# Fitting a helical minibinder to an oxidoreductase

How do you cover a surface where charged and greasy side chains sit shoulder to shoulder? That is the problem posed by this site on an oxidoreductase from Alphaproteobacteria, where arginines mingle with aromatic rings. Burying a ring can be rewarding, but burying a charge without a partner is costly.

Our target sequence: MPLVKGNHVVDDEFVALADEDSIPDRGGILISAARFLADPDGILARDGKVGVIWPNNRDLDDLVPCLSQLAVVGLVFPTFKDGRAYSQARILRERYAYRGELRATGQVLRDQFVFMLRAGFDTFSVKKDSDAEAFAGVAKRYSVFYQPTGDGRVPAFRRRLGFNIAGANP

Our starting binder, 74 residues with three helices: QKLSEEEIKEMMSFIQSQFEYLAEMKENGENKEEVYDHFDFLLDMLDELEEYADPEEVRYLESQFEYMFNEFFQ

Computed backbone of the complex, before any changes:
Amino acid sequence: MPLVKGNHVVDDEFVALADEDSIPDRGGILISAARFLADPDGILARDGKVGVIWPNNRDLDDLVPCLSQLAVVGLVFPTFKDGRAYSQARILRERYAYRGELRATGQVLRDQFVFMLRAGFDTFSVKKDSDAEAFAGVAKRYSVFYQPTGDGRVPAFRRRLGFNIAGANP
Amino acid sequence: QKLSEEEIKEMMSFIQSQFEYLAEMKENGENKEEVYDHFDFLLDMLDELEEYADPEEVRYLESQFEYMFNEFFQ
């Protein structure tokens, strides 16, 4: 599957494993959340980078303690309209300061690309080579910025609403 | 770089689609913290639109946003 990073289509250095696949001794792997959580210490002890594909309907609590040891967190768009992965990405980047690769997977569509960038995704797993080239082209055109919460300017509407996003606790 | 008219329209359309999704989250009894964080994500985009878009269209989106937010939290 083509992978877009920045404005380029890149080779994926991670091997996606089905739950029944043997875990190789070395090299980068991508595994399901359930498989990872069954033995996180054992999987993290192996020689190689570890990435986890986290479902959009699972709480992030079990992932958080391992974030500093994960090279990739993949979040899932089961359909393009499902907004849960946007919220997960924002939480990982802003609340937990995850600095590894944050990968969009599932139904990753060109029309949603800029909004995925705004949420904090930095890589995009797309299904077709033609879509991957279109994604890279869109990335070149947009100077879209990840916007952190609580910067020096608080917009008037946010103040009128009394919405305290930066202070929101789990 | 300034937002183009096309980018403004795409952003407004995206926000509208997410109001539909928020309605589904409410009916499904979704996690309150995730709902709050989704509103935060959309509010950042509304804040940017306020700088570039037609004020009447922005006020309309803000009124929809406020209505949806109050339905969840008040």

Nothing here has been made or tested: all structures and binding effects are computed. We compare each variant with the baseline, the best design so far.

## D40E+F41I+F69Y

With these replacements in place, the binder is predicted to roughly match the baseline, which stays. In helix 2, E40 keeps the salt bridge to target R158 but loses the one to R90, while I41 trades target R118 and A119 for S87 and R90. In helix 3, Y69 gains a hydrogen bond to the backbone of target I165. The pose shifts, and gains may offset losses.

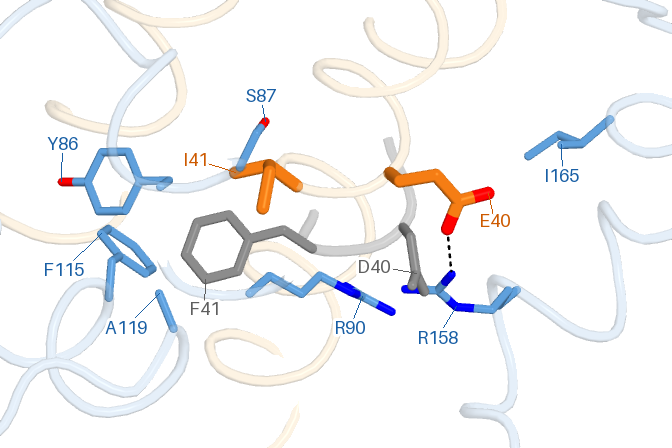
F41I and D40E near target Y86, R90 and R158, with old side chains gray, new ones orange and target residues blue. These views use one predicted model apiece and draw its polar contacts as dashes; the text counts only contacts that most of the models share.

## F14V+D47E

Relative to the baseline, this pair makes the predicted interaction far stronger, and we carry both forward. In helix 1, the smaller V14 leaves target Y86, keeps F115 and picks up F80 and D111. In helix 2, E47 switches its salt bridge from target R158 to R118. The pose shifts, bringing binder I15 onto target F115. Perhaps removing a bulky ring lets helix 1 settle, though we cannot separate the two replacements.

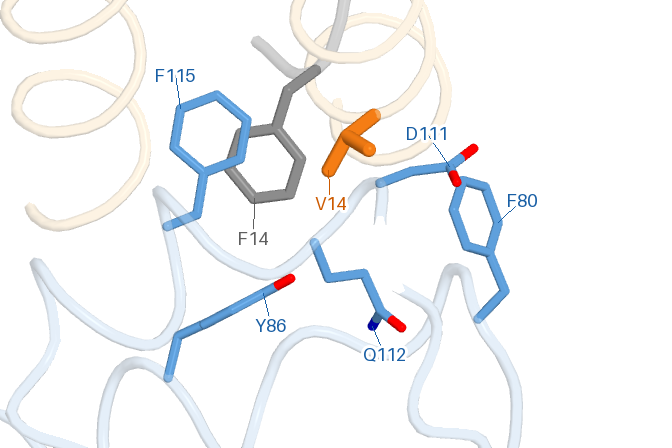
F14V among target F80, Y86, D111 and F115.

## M11E+D44W+F69W

Grafting these onto the baseline loosens its predicted grip, so we leave them behind. Binder D44 pairs with target R90, R118 and R158; tryptophan offers packing but cannot make those salt bridges. E11 puts a charge where methionine lies against target V114 and F115, and W69 simply retains target F163. Either change of charge could be costly.

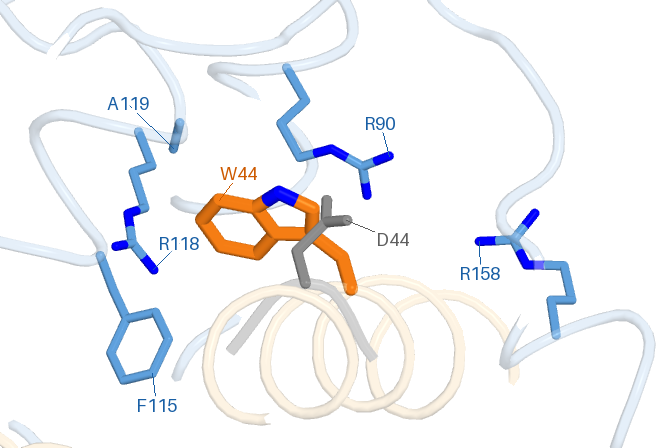
D44W beside target R90, R118 and R158.

## Q18K+Y36N+E62D

With this trio, the binder is expected to fall far below the baseline, which stands. Before the change, binder Q18 hydrogen-bonds to the backbone of target K81, Y36 rests on target I165 and A168, and E62 lies against target F157. The variant has no reliable docking arrangement, so we cannot say what becomes of those contacts.

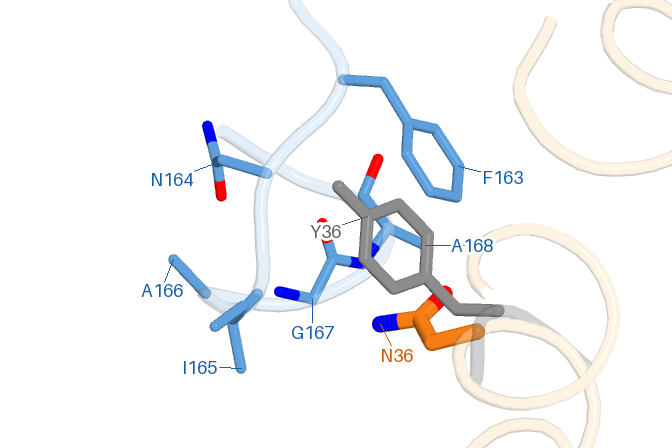
Y36N near target N164, I165 and A168, with the variant laid onto the earlier design's pose.

## D37H+H38N

These neighbouring helix 2 replacements weaken the modelled interaction, and we keep neither. H37 leans on target S87 in place of a backbone hydrogen bond, while N38 only grazes target G83, which histidine covers. Losing an acid near arginines may hurt, as may the thinner packing.

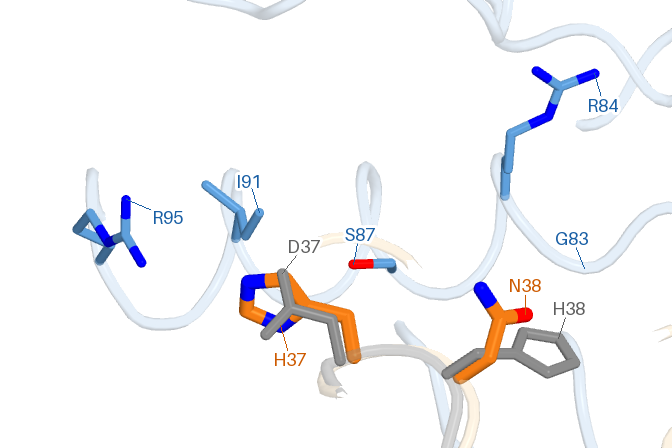
D37H and H38N near target G83, R84 and S87.

## Y36S+E47R+E62N

Adding these loosens the predicted hold, so the baseline stays. S36 loses target I165 and A168, N62 loses target F157, and none of the new side chains finds a lasting partner. Notice position 47: an acid paired with target R118 becomes an arginine, which that neighbour would probably repel.

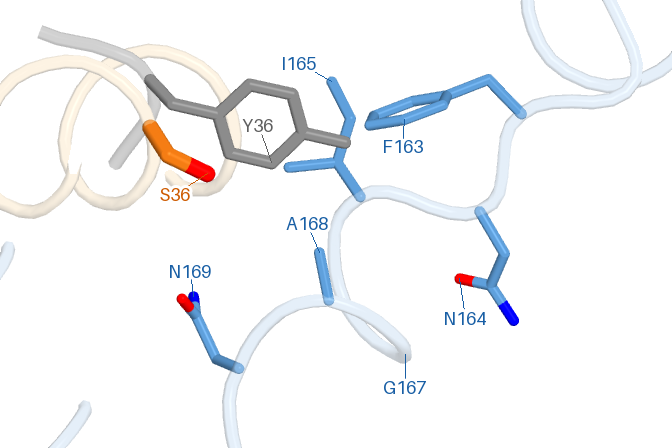
Y36S near target N164, I165 and A168.

## E51Q+Y52I

With this pair in helix 2, the binder outperforms the baseline in the predictions, and both carry forward. Y52 only brushes target Y142, whereas I52 nestles against V114, Y142 and Y146. Q51 lightly touches the target where E51 has no stable contact. Binder K2 and L3 also engage target F145 and Y146. The compact, branched isoleucine plausibly fits this aromatic corner better.

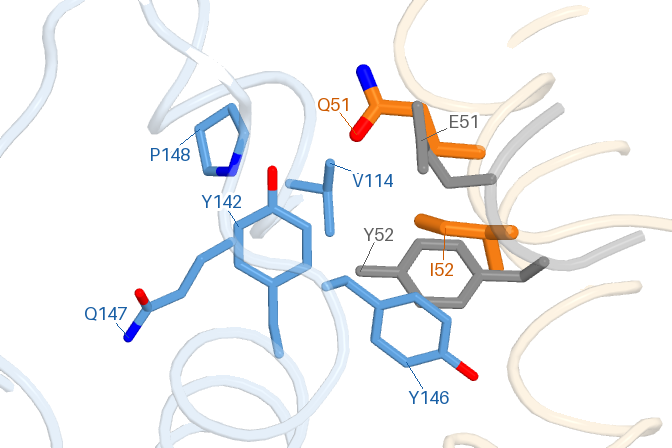
Y52I and E51Q near target V114, Y142, Y146 and P148.

## L46F+E47D

These two make the computed interaction stronger and join the baseline. F46 meets target F157 as leucine does, now ring against ring. Position 47 returns to aspartate, which here bridges both target R118 and R158, where glutamate pairs with R118 alone. Binder E50 also gains hydrogen bonds to the backbone of target A156 and F157. Both directions of the swap at 47 accompany predicted gains, so the best length may depend on context.

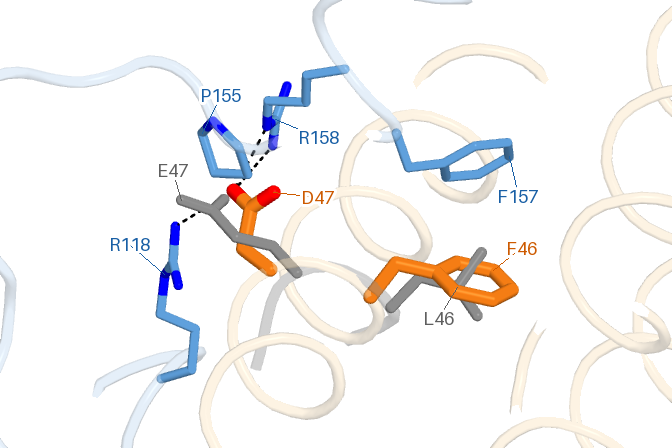
E47D and L46F near target R118, F157 and R158.

## N31S+F39Y+R59N

Grafting these on weakens the modelled grip, and we drop them. Binder positions 31, in a loop, and 59, in helix 3, have no stable target contact before or after. Y39 actually gains target L161. Those local contacts do not explain the result, although elsewhere binder D44 loses its salt bridge to target R118.

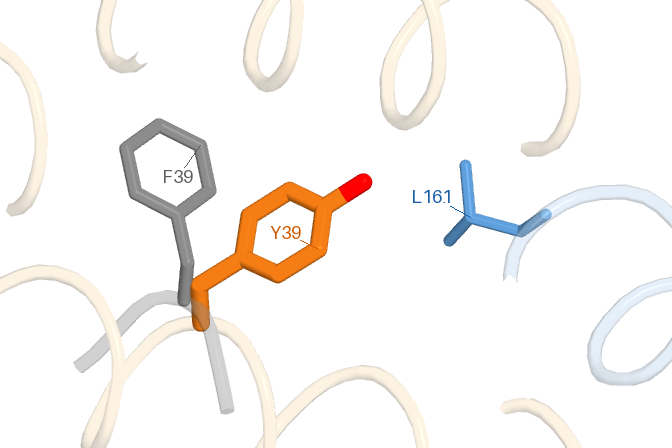
F39Y beside target L161.

## I15F+D40E+F41M

With these in place, the binder is predicted to underperform the baseline, which remains. F15 still lies on target F115, and E40 still pairs with target R90. M41 keeps target Y86, R90 and A119 but gives up F115 and R118. That lost packing might matter, or the larger ring at 15 might fit awkwardly.

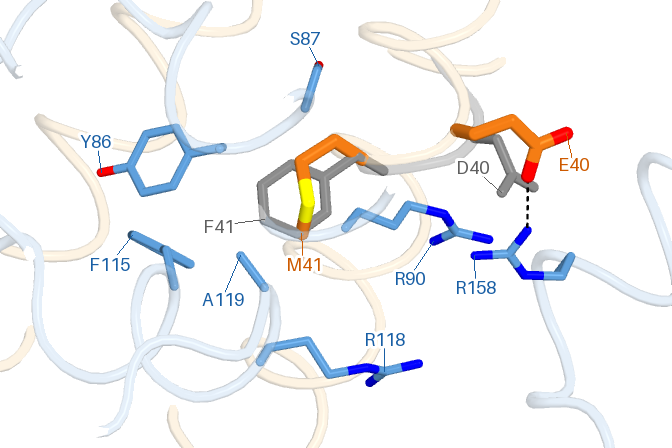
F41M and D40E near target Y86, R90, F115 and R118.

## E10I+Q18E

This helix 1 pair makes the predicted interaction far weaker, so neither stays. I10 removes a like charge beside target D111 but sacrifices the salt bridge to R110. E18 gives up glutamine's hydrogen bond to the backbone of target K81 and makes one to G83. Binder L3 also leaves target Y146. Both charged replacements at 18 occur in poor variants, hinting that a neutral amide suits this stretch of backbone.

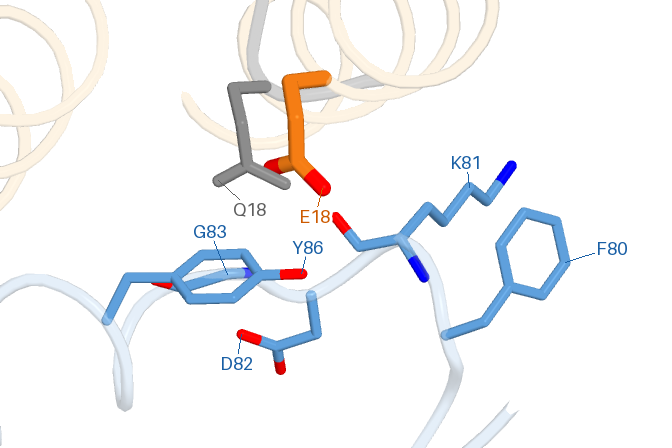
Q18E beside target K81, D82 and G83.

## S17T+Y21L+F41M

Adding these improves the computed grip, and all three enter the baseline. In helix 1, T17 keeps target K81, while L21 adds target D82 to the G83 and R84 that tyrosine covers. M41 again gives up target F115 and R118, now gaining S87. Binder E30 also pairs with target R84. Since F41M appears in both a loss and a gain, its companions probably matter; leucine may sit more snugly on this surface.

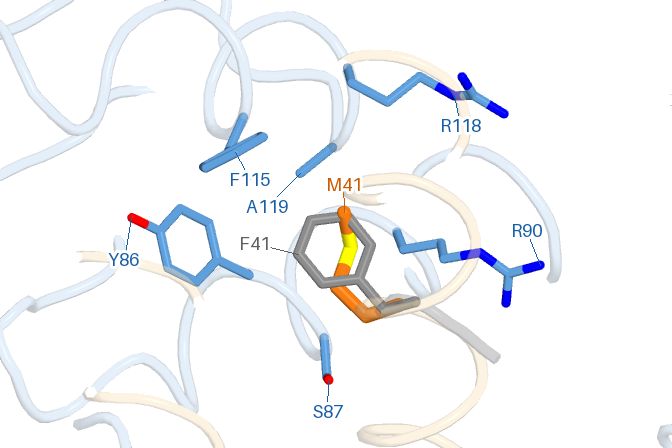
F41M among target Y86, S87, R90 and A119.

## E20R+E48K+E50D

With this set, the binder is expected to do far worse than the baseline, so we discard it. Binder E48 lies on target V114 and F115, pairs with R118 and hydrogen-bonds to Y142; K48 abandons them for F145, Y146 and Q147. The shorter D50 loses its hydrogen bond to the backbone of target F157, and R20 loses a glancing contact with target K81. Turning two acids into bases plausibly clashes with this positive surface.

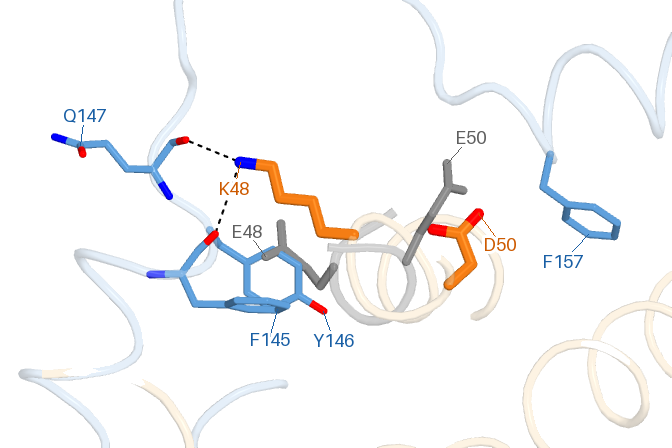
E48K and E50D near target F145, Y146 and F157, with the old binder laid onto the new pose.

## Y36K+D40E

This pair leaves the predicted interaction neither stronger nor weaker, and the baseline stands. K36 loses the packing and backbone hydrogen bond at target I165, while E40 switches from target R90 to R158. So tyrosine at 36 seems dispensable, at least in this combination.

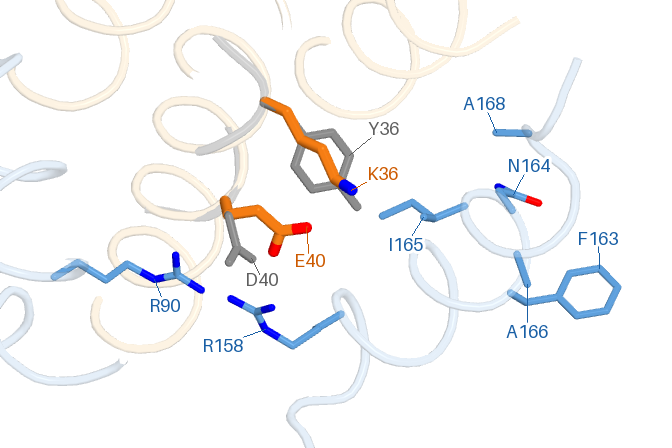
D40E and Y36K near target R90, R158 and I165.

## L3I+I15M+L43D

Grafting these on greatly loosens the predicted grip, and we keep none. Near the binder's N-terminus, I3 still touches target Y146 but loses the backbone hydrogen bond. M15 retains target F115. D43 hydrogen-bonds to the backbone of target F157, yet puts a charge where leucine packs against F157 and R158. Stripping water from that carboxylate may cost more than the bond repays.

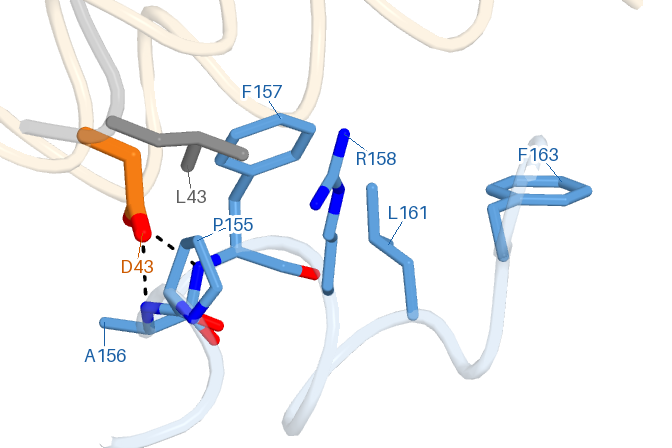
L43D near target A156, F157 and R158.

## Y36V+E50K

With these two, the binder trails the baseline in the predictions, so nothing carries forward. V36 loses target I165, and K50 loses A156 and F157. Because the Y36K variant sheds the same I165 contacts without a net penalty, position 50 is the likelier cause.

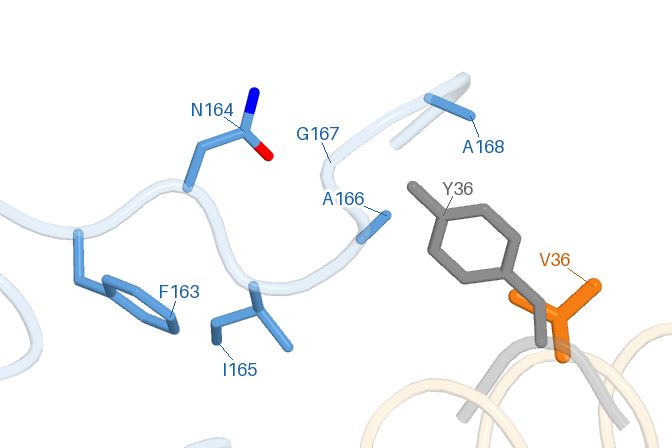
Y36V near target N164, I165 and A168.

## D40E+E48I

These leave the modelled interaction about as strong as before, and we retain the baseline. E40 keeps its salt bridge to target R90 and adds packing on I165. I48 loses the polar links to target R118 and Y142 but still covers V114, F115 and R118. Packing at 48 may therefore be able to stand in for charge.

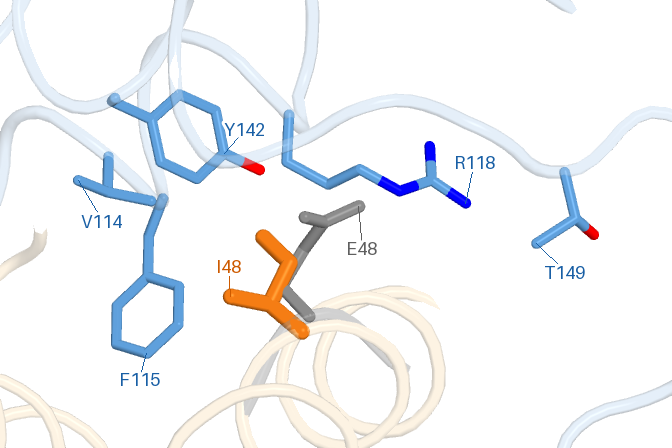
E48I among target V114, F115, R118 and Y142.

## L21F+E50A

Adding this pair loosens the predicted grip sharply, and the baseline stays. F21 gains target K81 but loses G83. A50 has no group to hydrogen-bond with the backbone of target F157 and loses A156 too. Every variant replacing E50 fares worse, which suggests that glutamate's reach matters, though it never changes alone.

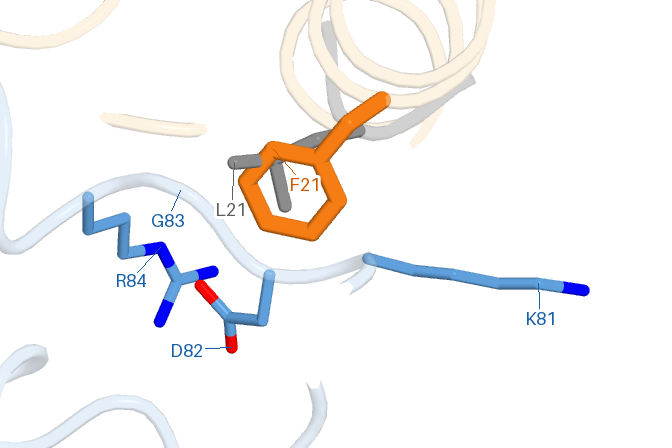
L21F beside target K81, D82, G83 and R84.

## What this target asks of a binder

Our best design carries F14V+S17T+Y21L+F41M+L46F+E51Q+Y52I, with aspartate restored at 47. It has a confidently modelled interface and is predicted to bind far better than the start.

Its sequence: QKLSEEEIKEMMSVIQTQFELLAEMKENGENKEEVYDHFDMLLDMFDELEQIADPEEVRYLESQFEYMFNEFFQ

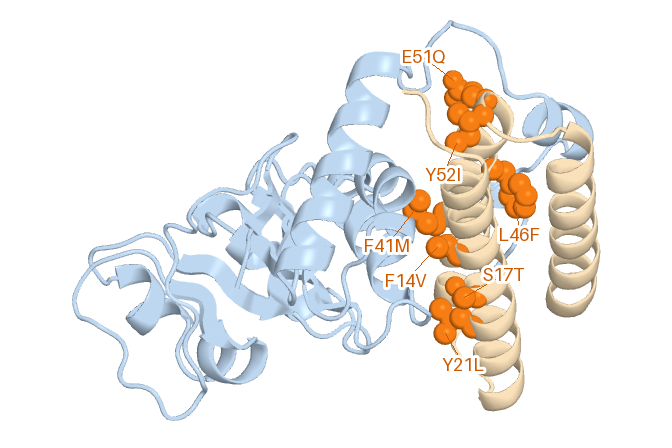
The whole final complex, with the target pale blue, the binder pale orange and side chains that differ from the start as orange spheres.

Since the replacements come in groups, what we learn about single positions is inference. The predictions favor an acidic face on helix 2: binder D40, D44 and D47 meet target R90, R118 and R158, while D37 pairs with R95. Position 40 appears to accept either acid, and 48 either glutamate or isoleucine. Binder E50 reaches the backbone of target F157, and E10 pairs with target R110.

Around those charges, the predictions favor well-fitted hydrophobic side chains. Binder M11, V14, I15 and M45 cover target F115; L43, F46 and F65 surround target F157; and L3 and I52 meet target Y146. Binder M41 lies on target Y86, while L21 and the neutral Q18 follow the target surface around G83.

Finally, they argue against bases at binder positions 47, 48 and 50, charges at 11, 18 and 43, and trading the acid at 44 for bulk. A bigger ring is no guarantee of a better fit: this target seems to want acids for its arginines and snug packing for its aromatics.